Side-chain substitutions in a minibinder against a DUF3575 domain-containing protein

The starting design was an 81-residue minibinder that rested mainly with its fourth strand and second helix against the target, a DUF3575 domain-containing protein from the Terrabacteria group. Binding was never measured, and all structures and outcomes here are computed predictions.

Target sequence: MRRWFALLFLLAAAQAQTHVFHTPLPMDRVQGVFAMQGAGTVDFGLDPAARAGGFLDLWTYRGRFAMSAVSLSSPVPAAGLCYTAALDYLGWALVRETTFRIRYGAGGGAQLCRLRDVHGAELRRLWPLVEGVASLQYRIFPNVVGDVSLSAGWPEGLGAAVAFGFAF

Starting binder: MARESSRAEESVRYPKDGDITVSILSRGSPLTPEEAEILREYGMNYLLKLEDSDGNVSYIPTTRSQARKIIRSFEFDAALA

Predicted structure:
């Protein structure tokens, strides 16, 4: 019984891989990417968070500038909302093929959190952010790029993100 | 009868803006009745307490990880002063 579902999944995966690897435009001609990104993170205290934002990649500088809003995925109303800004150096690139580009590196920035007490009074706190990032980018259409990335750092812990954006 | 005393697992003194004391309280430590009720109402095990020199108190029910991040931010600000 489960063997039929496994076959169907393998056939679907093979078709998806073939489609992705036949992307017509070479990734090594992409000079930059402007993207929208969604992510999930788990910090080292096992607190999950959701992140939505965007980034700008400029390959001349091997850099990514990212900004996002972070919702602490807590049932507590006082958990608040945080904002991040980070600048990452993604200096290593493993682009041997024309279909995708893998980059990784590290960087940092800051996180500003708006927290509320039990009476609704607001507390604002700012702290530094550091991260390592690994990113896989692939071209979907001539000017459209997909991005899947993993991150590790503080204060956000481990993260996974998906994005799509415009290449230039 | 309940007393307005508690024992923090961790605290830091921030000598700006009214000499604020920032403390982490847990469900497993001595708590005032008000503090215990807040933790019960919000279903949390940790409570961040901010108290100024005038006795004004602010409570943020939260996780341990978030409380420690907040405490570290106050420690960092105090070191920069």
């Amino acid at each position: 019984m489960r063997r039929w579902f496994a076959l169907l999944f393998l056939l679907a995966a093979a078709q998806a891989q073939t489609h992705v690897f036949h992307t017509p435009l070479p990734m090594d001609r992409v000079q930059g990417v402007f993207a929208m990104q969604g992510a999930g993170t788990v910090d080292f205290g096992l607190d999950p968070a959701a992140r939505a934002g965007g980034f700008l990649d400029l390959w001349t500088y091997r850099g990514r500038f990212a900004m996002s809003a972070v919702s602490l995925s807590s049932p507590v109303p006082a958990a608040g909302l945080c904002y991040t800004a980070a600048l990452d150096y993604l200096g290593w690139a493993l682009v041997r093929e024309t279909t995708f580009r893998i980059r990784y590196g590290a960087g940092g920035g800051a996180q500003l959190c708006r927290l509320r007490d039990v009476h609704g009074a607001e507390l604002r706190r700012l702290w530094p952010l550091v991260e390592g990032v690994a990113s896989l980018q692939y071209r979907i259409f001539p000017n459209v790029v997909g991005d899947v990335s993993l991150s590790a750092g503080w204060p956000e812990g481990l993260g996974a993100a998906v994005a799509f954006g415009f290449a230039f | 009868m309940a007393r307005e005393s508690s024992r923090a697992e961790e605290s830091v003194r921030y000598p700006k803006d009214g000499d604020i004391t920032v403390s982490i309280l847990s469900r497993g430590s001595p708590l005032t009745p008000e503090e215990a009720e807040i933790l019960r109402e919000y279903g949390m095990n940790y409570l961040l307490k901010l108290e100024d020199s005038d006795g004004n108190v602010s409570y943020i029910p939260t996780t341990r990880s978030q409380a420690r991040k907040i405490i570290r931010s106050f420690e960092f600000d105090a070191a920069l002063a």

On strand 4, the binder's Y59 hydrogen-bonded backbone to backbone with target V118, and I60 lay against target D117 and L123. On helix 2, the binder's K69, I70 and S73 gathered around target W127, while salt bridges joined binder K69 to target D43 and binder D77 to target R125.

With I70→V + F74→Y in helix 2, binding was predicted to be better than at the start. The smaller valine kept contact with target W127 but gave up L115, and the tyrosine stayed against target R125 but left L123. Binder I60 gained contact with target R116. These shifts do not clearly explain the gain, and neither substitution was tested alone. The mutant became the running best.

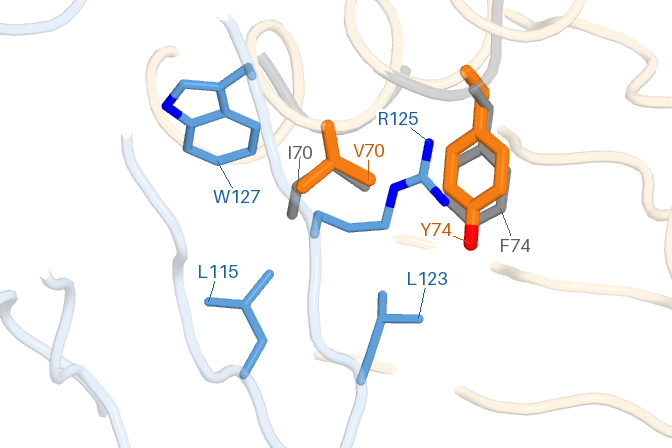
I70→V + F74→Y, with old side chains in gray, new ones in orange, and target L115, L123, R125 and W127 in blue. The close-ups each come from a single predicted structure, whose polar contacts are dashed; the text counts only contacts that most of the models share.

When M44→L + V70→L was introduced into the running best, predicted binding declined. Binder residue 44, in a loop, moved from target P75 to V76. L70 reached target L115 and R125 as well as W127, but binder L50, I60 and Q66 lost their respective contacts with target L123, R116 and L115. The larger side chain may have unsettled its neighbors, and the pair was dropped.

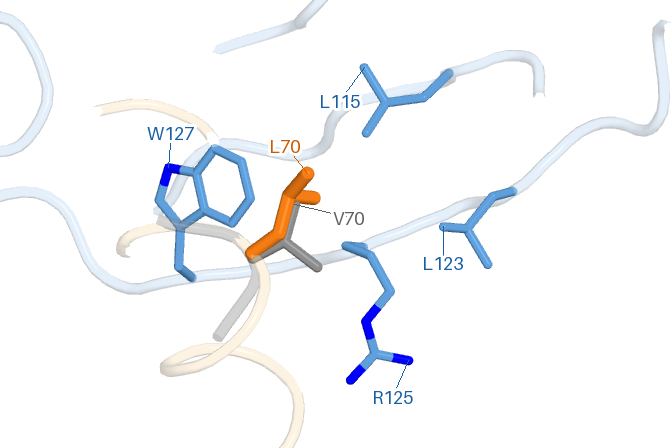
V70→L beside target L115, L123, R125 and W127.

Setting S58→N + P61→W + T63→K against the running best gave a large predicted advantage to the running best. On strand 4, N58 lost serine's hydrogen bond to target D117, although W61 spread onto target A78 and D117. In the following loop, K63 exchanged a hydrogen bond to target D47 for one to the backbone of target P48. Binder Y42 also came away from target V118. Either lost polar contacts or added bulk could have been responsible.

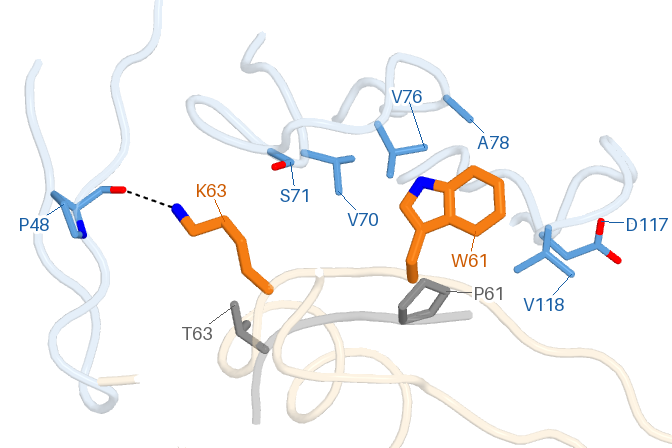
P61→W + T63→K among target P48, S71, V76, A78, D117 and V118.

With T63→W alone, binding was expected to be poorer. Threonine had hydrogen-bonded to target D47, whereas tryptophan lay against target L72. Binder R64 and R68 formed salt bridges with target D47, but binder S65 and K69 lost their polar links to target D43. The bulky ring apparently shifted how helix 2 sat, so threonine stayed.

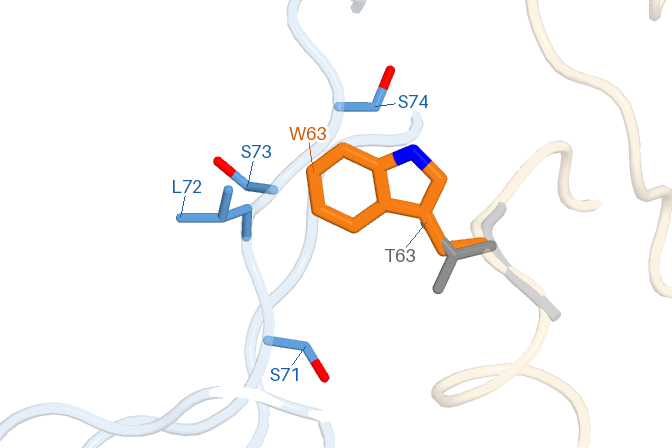
T63→W near target S71, L72, S73 and S74, with the old binder laid onto the new pose.

When F76→W was introduced, predicted binding improved. Phenylalanine at this helix 2 position had made no lasting contact, but tryptophan reached target W127, P128 and W154. Its larger ring probably covered aromatic and proline surface that phenylalanine had left open. This substitution acted alone and was carried forward.

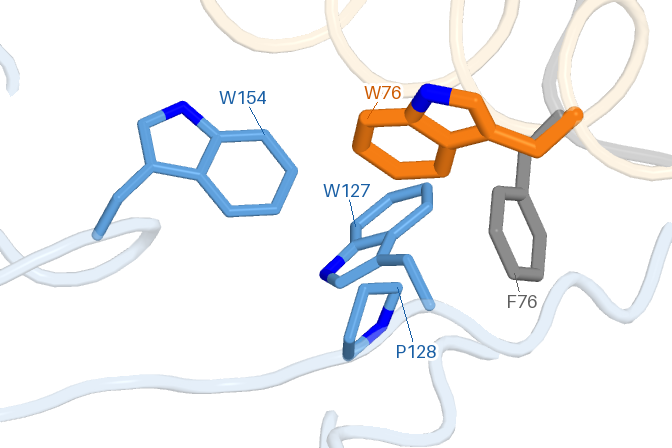
F76→W with target W127, P128 and W154.

Comparing M1→S + Q66→I + K69→L with the running best gave the predicted advantage to the mutant. Binder residue 1 had no stable target contact in either form. In helix 2, I66 put a nonpolar side chain against target L115, where glutamine had been. L69 gave up lysine's salt bridge to target D43 and hydrogen bond to the P155 backbone, but added target W154 to its packing against W127 and P155. A better hydrophobic match is a plausible reason, and all three substitutions were kept.

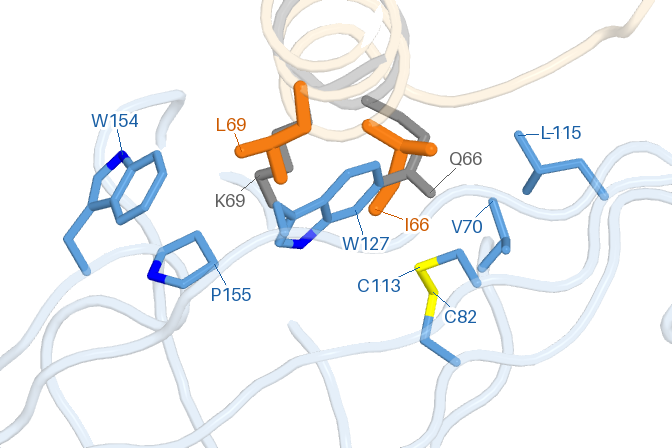
Q66→I + K69→L with target L115, W127, W154 and P155.

With Y59→V on strand 4, binding was predicted to be comparable. Valine lost tyrosine's packing against target V118 but preserved the backbone hydrogen bond to it. This suggests that the main chain mattered more here than the ring. The running best kept its tyrosine.

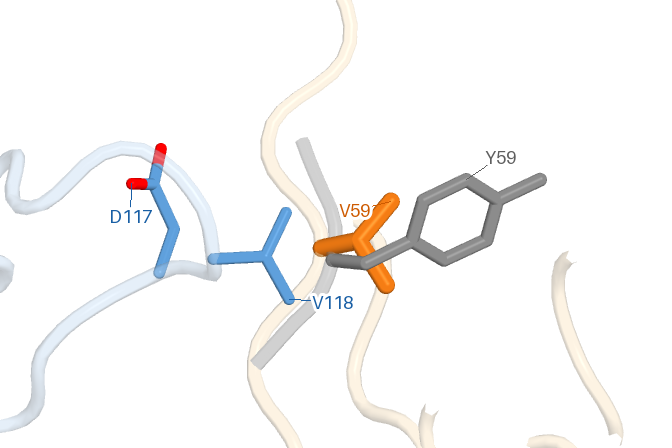
Y59→V next to target D117 and V118.

When Y42→W + I60→K + V70→W was introduced, predicted binding declined sharply. In the running best, Y42 of helix 1 touched target A78 and V118, I60 sat among target L115, R116, D117 and L123, and V70 met target R125 and W127. The mutant could not be placed reliably, so its contacts are unknown. A charge among the target's leucines or excess bulk from either tryptophan may have disrupted the fit.

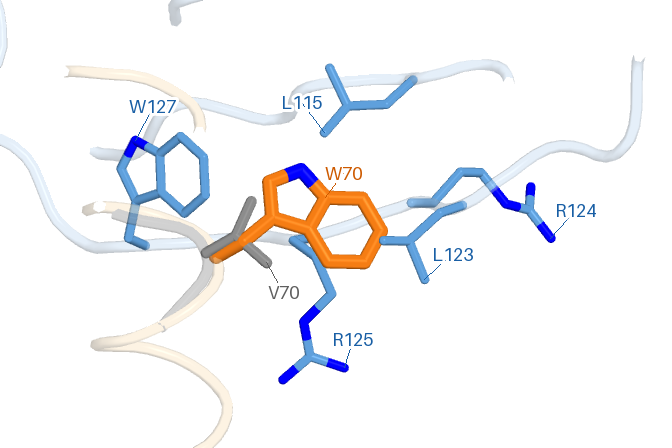
V70→W near target L115, L123, R125 and W127, with the mutant laid onto the earlier design's pose.

Between V70→I + W76→R and the running best, the predicted advantage went to the running best. Isoleucine added contacts with target L115 and L123. Arginine hydrogen-bonded to the backbone of target L126, but abandoned the W127, P128 and W154 patch and brought its positive charge near target R125. Lost ring packing and repulsion could explain the decline, though isoleucine's share was not isolated.

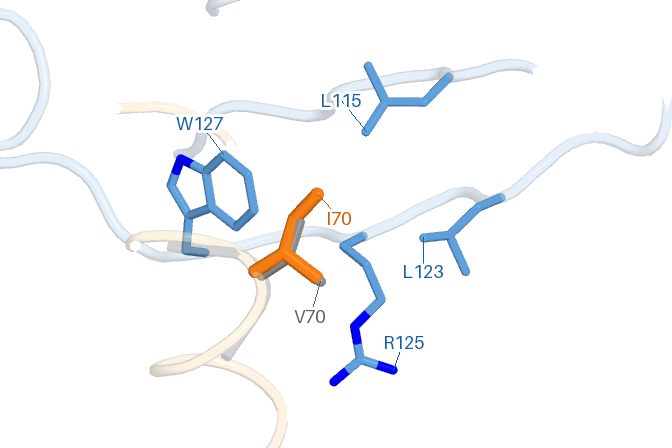
V70→I with target L115, L123, R125 and W127.

With V70→L alone, binding was expected to be much poorer. Valine had rested on target R125 and W127, while leucine touched L123 and R125 and lost W127. The earlier L70 mutant had kept W127 and still declined, so that loss is probably only part of the explanation. Leucine's longer shape may simply have fitted poorly between helix 2 and the target.

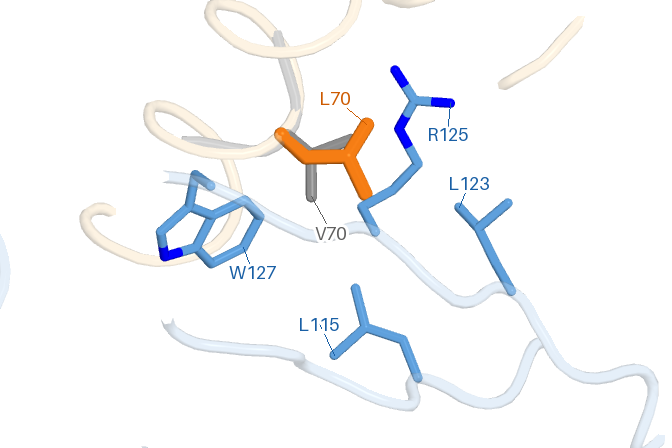
V70→L among target L115, L123, R125 and W127.

When Y42→L + L69→Q was introduced, modelled binding declined. L42 no longer reached target A78 and V118. Q69 still lay against target W127, W154 and P155, but offered a polar amide to a largely nonpolar surface. Either substitution could have been costly, and neither was kept.

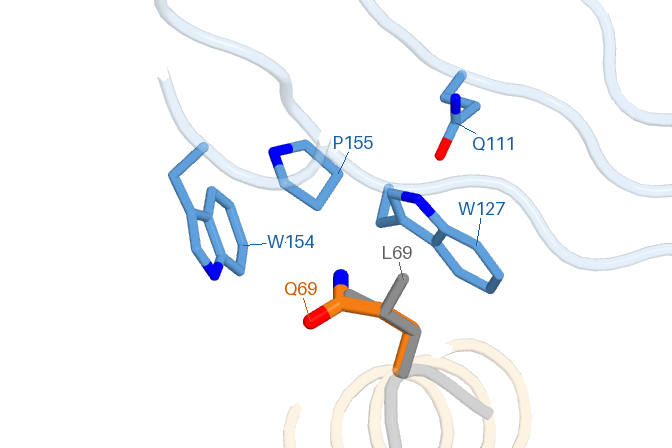
L69→Q with target Q111, W127, W154 and P155.

Weighing L69→K alone against the running best left the predicted advantage with the running best. Lysine regained the salt bridge to target D43 and the hydrogen bond to the P155 backbone, and still touched W127, W154 and P155. Those bonds probably did not repay the cost of drawing a charge out of water beside nonpolar rings. This reversal showed that leucine itself contributed to the predicted binding.

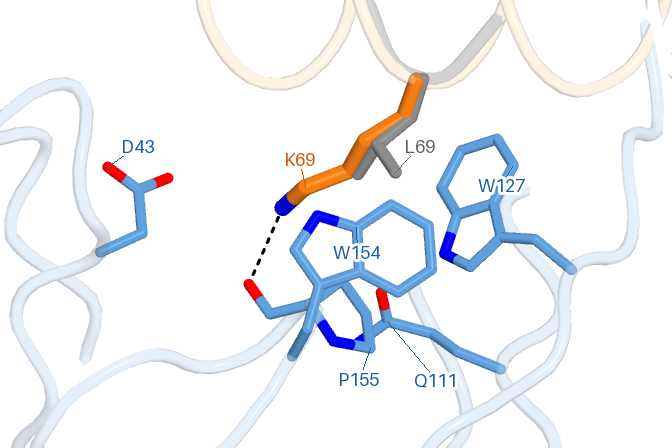
L69→K with target D43, Q111, W127, W154 and P155.

With M44→Q, binding was predicted to be about the same. In this binder loop, methionine's packing against target S71 gave way to a hydrogen bond with the same serine. The exchange appeared even, and methionine stayed.

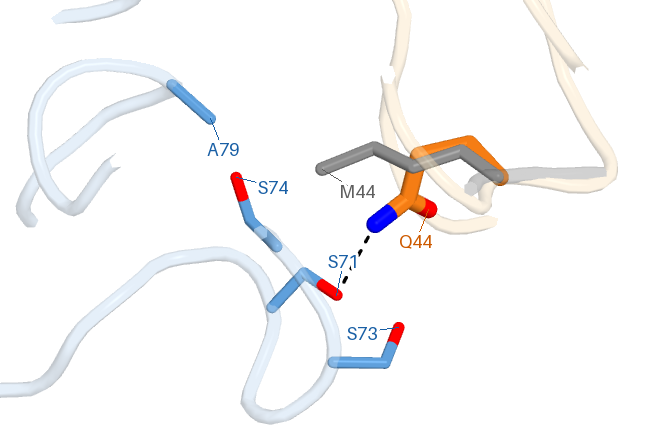
M44→Q near target S71, S73, S74 and A79.

When I20→L + M44→Q + L69→K was introduced, predicted binding fell. Binder residue 20, on strand 2, made no lasting target contact before or after. Q44 again hydrogen-bonded to target S71, and K69 again paired with target D43, this time losing W154. Lysine was the likeliest cause, since it had been unfavorable alone while Q44 had been neutral.

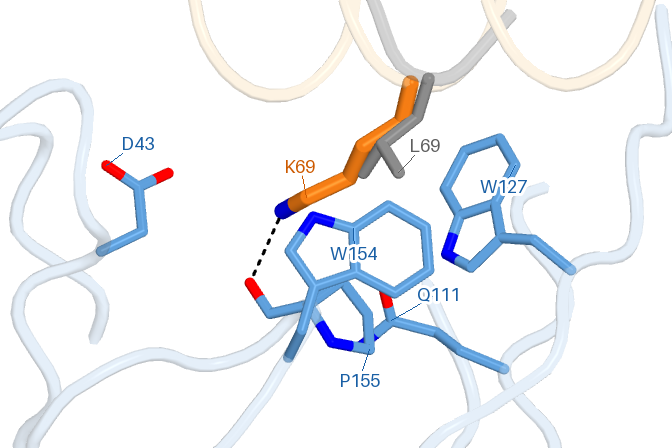
L69→K beside target D43, Q111, W127, W154 and P155.

Comparing M44→H + L69→Y with the running best gave the running best a large predicted advantage. H44 left target S71 to hydrogen-bond with target S74. Y69 kept target P155 but lost W127 and W154. Binder Y59 also lost its packing against target V118, and binder S65 its hydrogen bond to target D47. Tyrosine may have been too bulky for leucine's place, though histidine could have contributed.

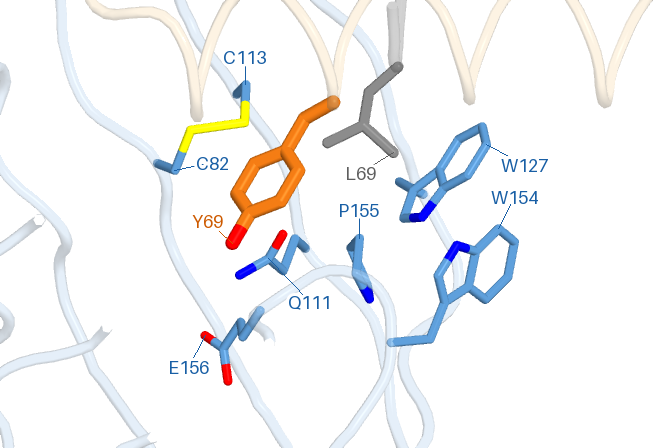
L69→Y with target Q111, W127, W154, P155 and E156.

The best design overall carried M1→S + Q66→I + K69→L + I70→V + F74→Y + F76→W. It was predicted to bind far better than the start, and its interface was modelled with confidence.

Final binder: SARESSRAEESVRYPKDGDITVSILSRGSPLTPEEAEILREYGMNYLLKLEDSDGNVSYIPTTRSIARLVIRSYEWDAALA

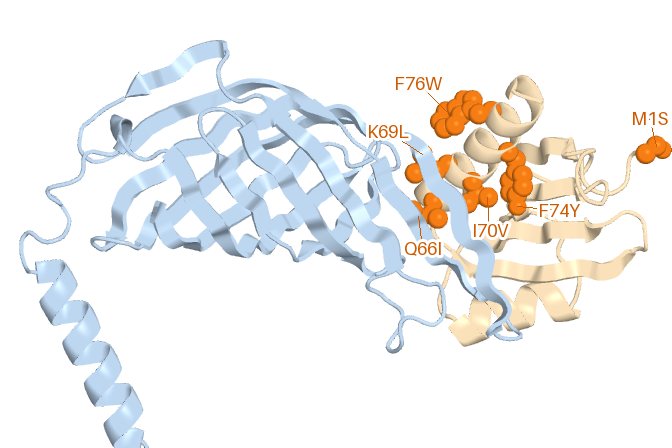
The final complex, with the target in pale blue, the binder in pale orange, and side chains that differ from the start as orange spheres.

Against this target, the predictions favored nonpolar cover for W127, P128, W154 and P155, supplied by tryptophan at binder position 76 and leucine at 69. Compact valine was favored at binder position 70, while I66 and Y74 were retained without being tested alone. The binder's strand 4 carried much of the remaining interface, with I60 against target L115 and L123 and the backbone of residue 59 bonded to target V118, which binder Y42 also touched. Polar links joined binder S58 to target D117, S65 to target D43 and D47, and S73 and D77 to target R125.

Valine at binder position 59 and glutamine at 44 were tolerated. The clearest choices to avoid were leucine at 70, lysine at 69 and tryptophan at 63, while lysine at 60, tyrosine at 69, tryptophan at 70 and arginine at 76 appeared only in unfavorable combinations. Beside the target's tryptophans, the predictions preferred a well-fitting hydrophobic side chain to an added salt bridge.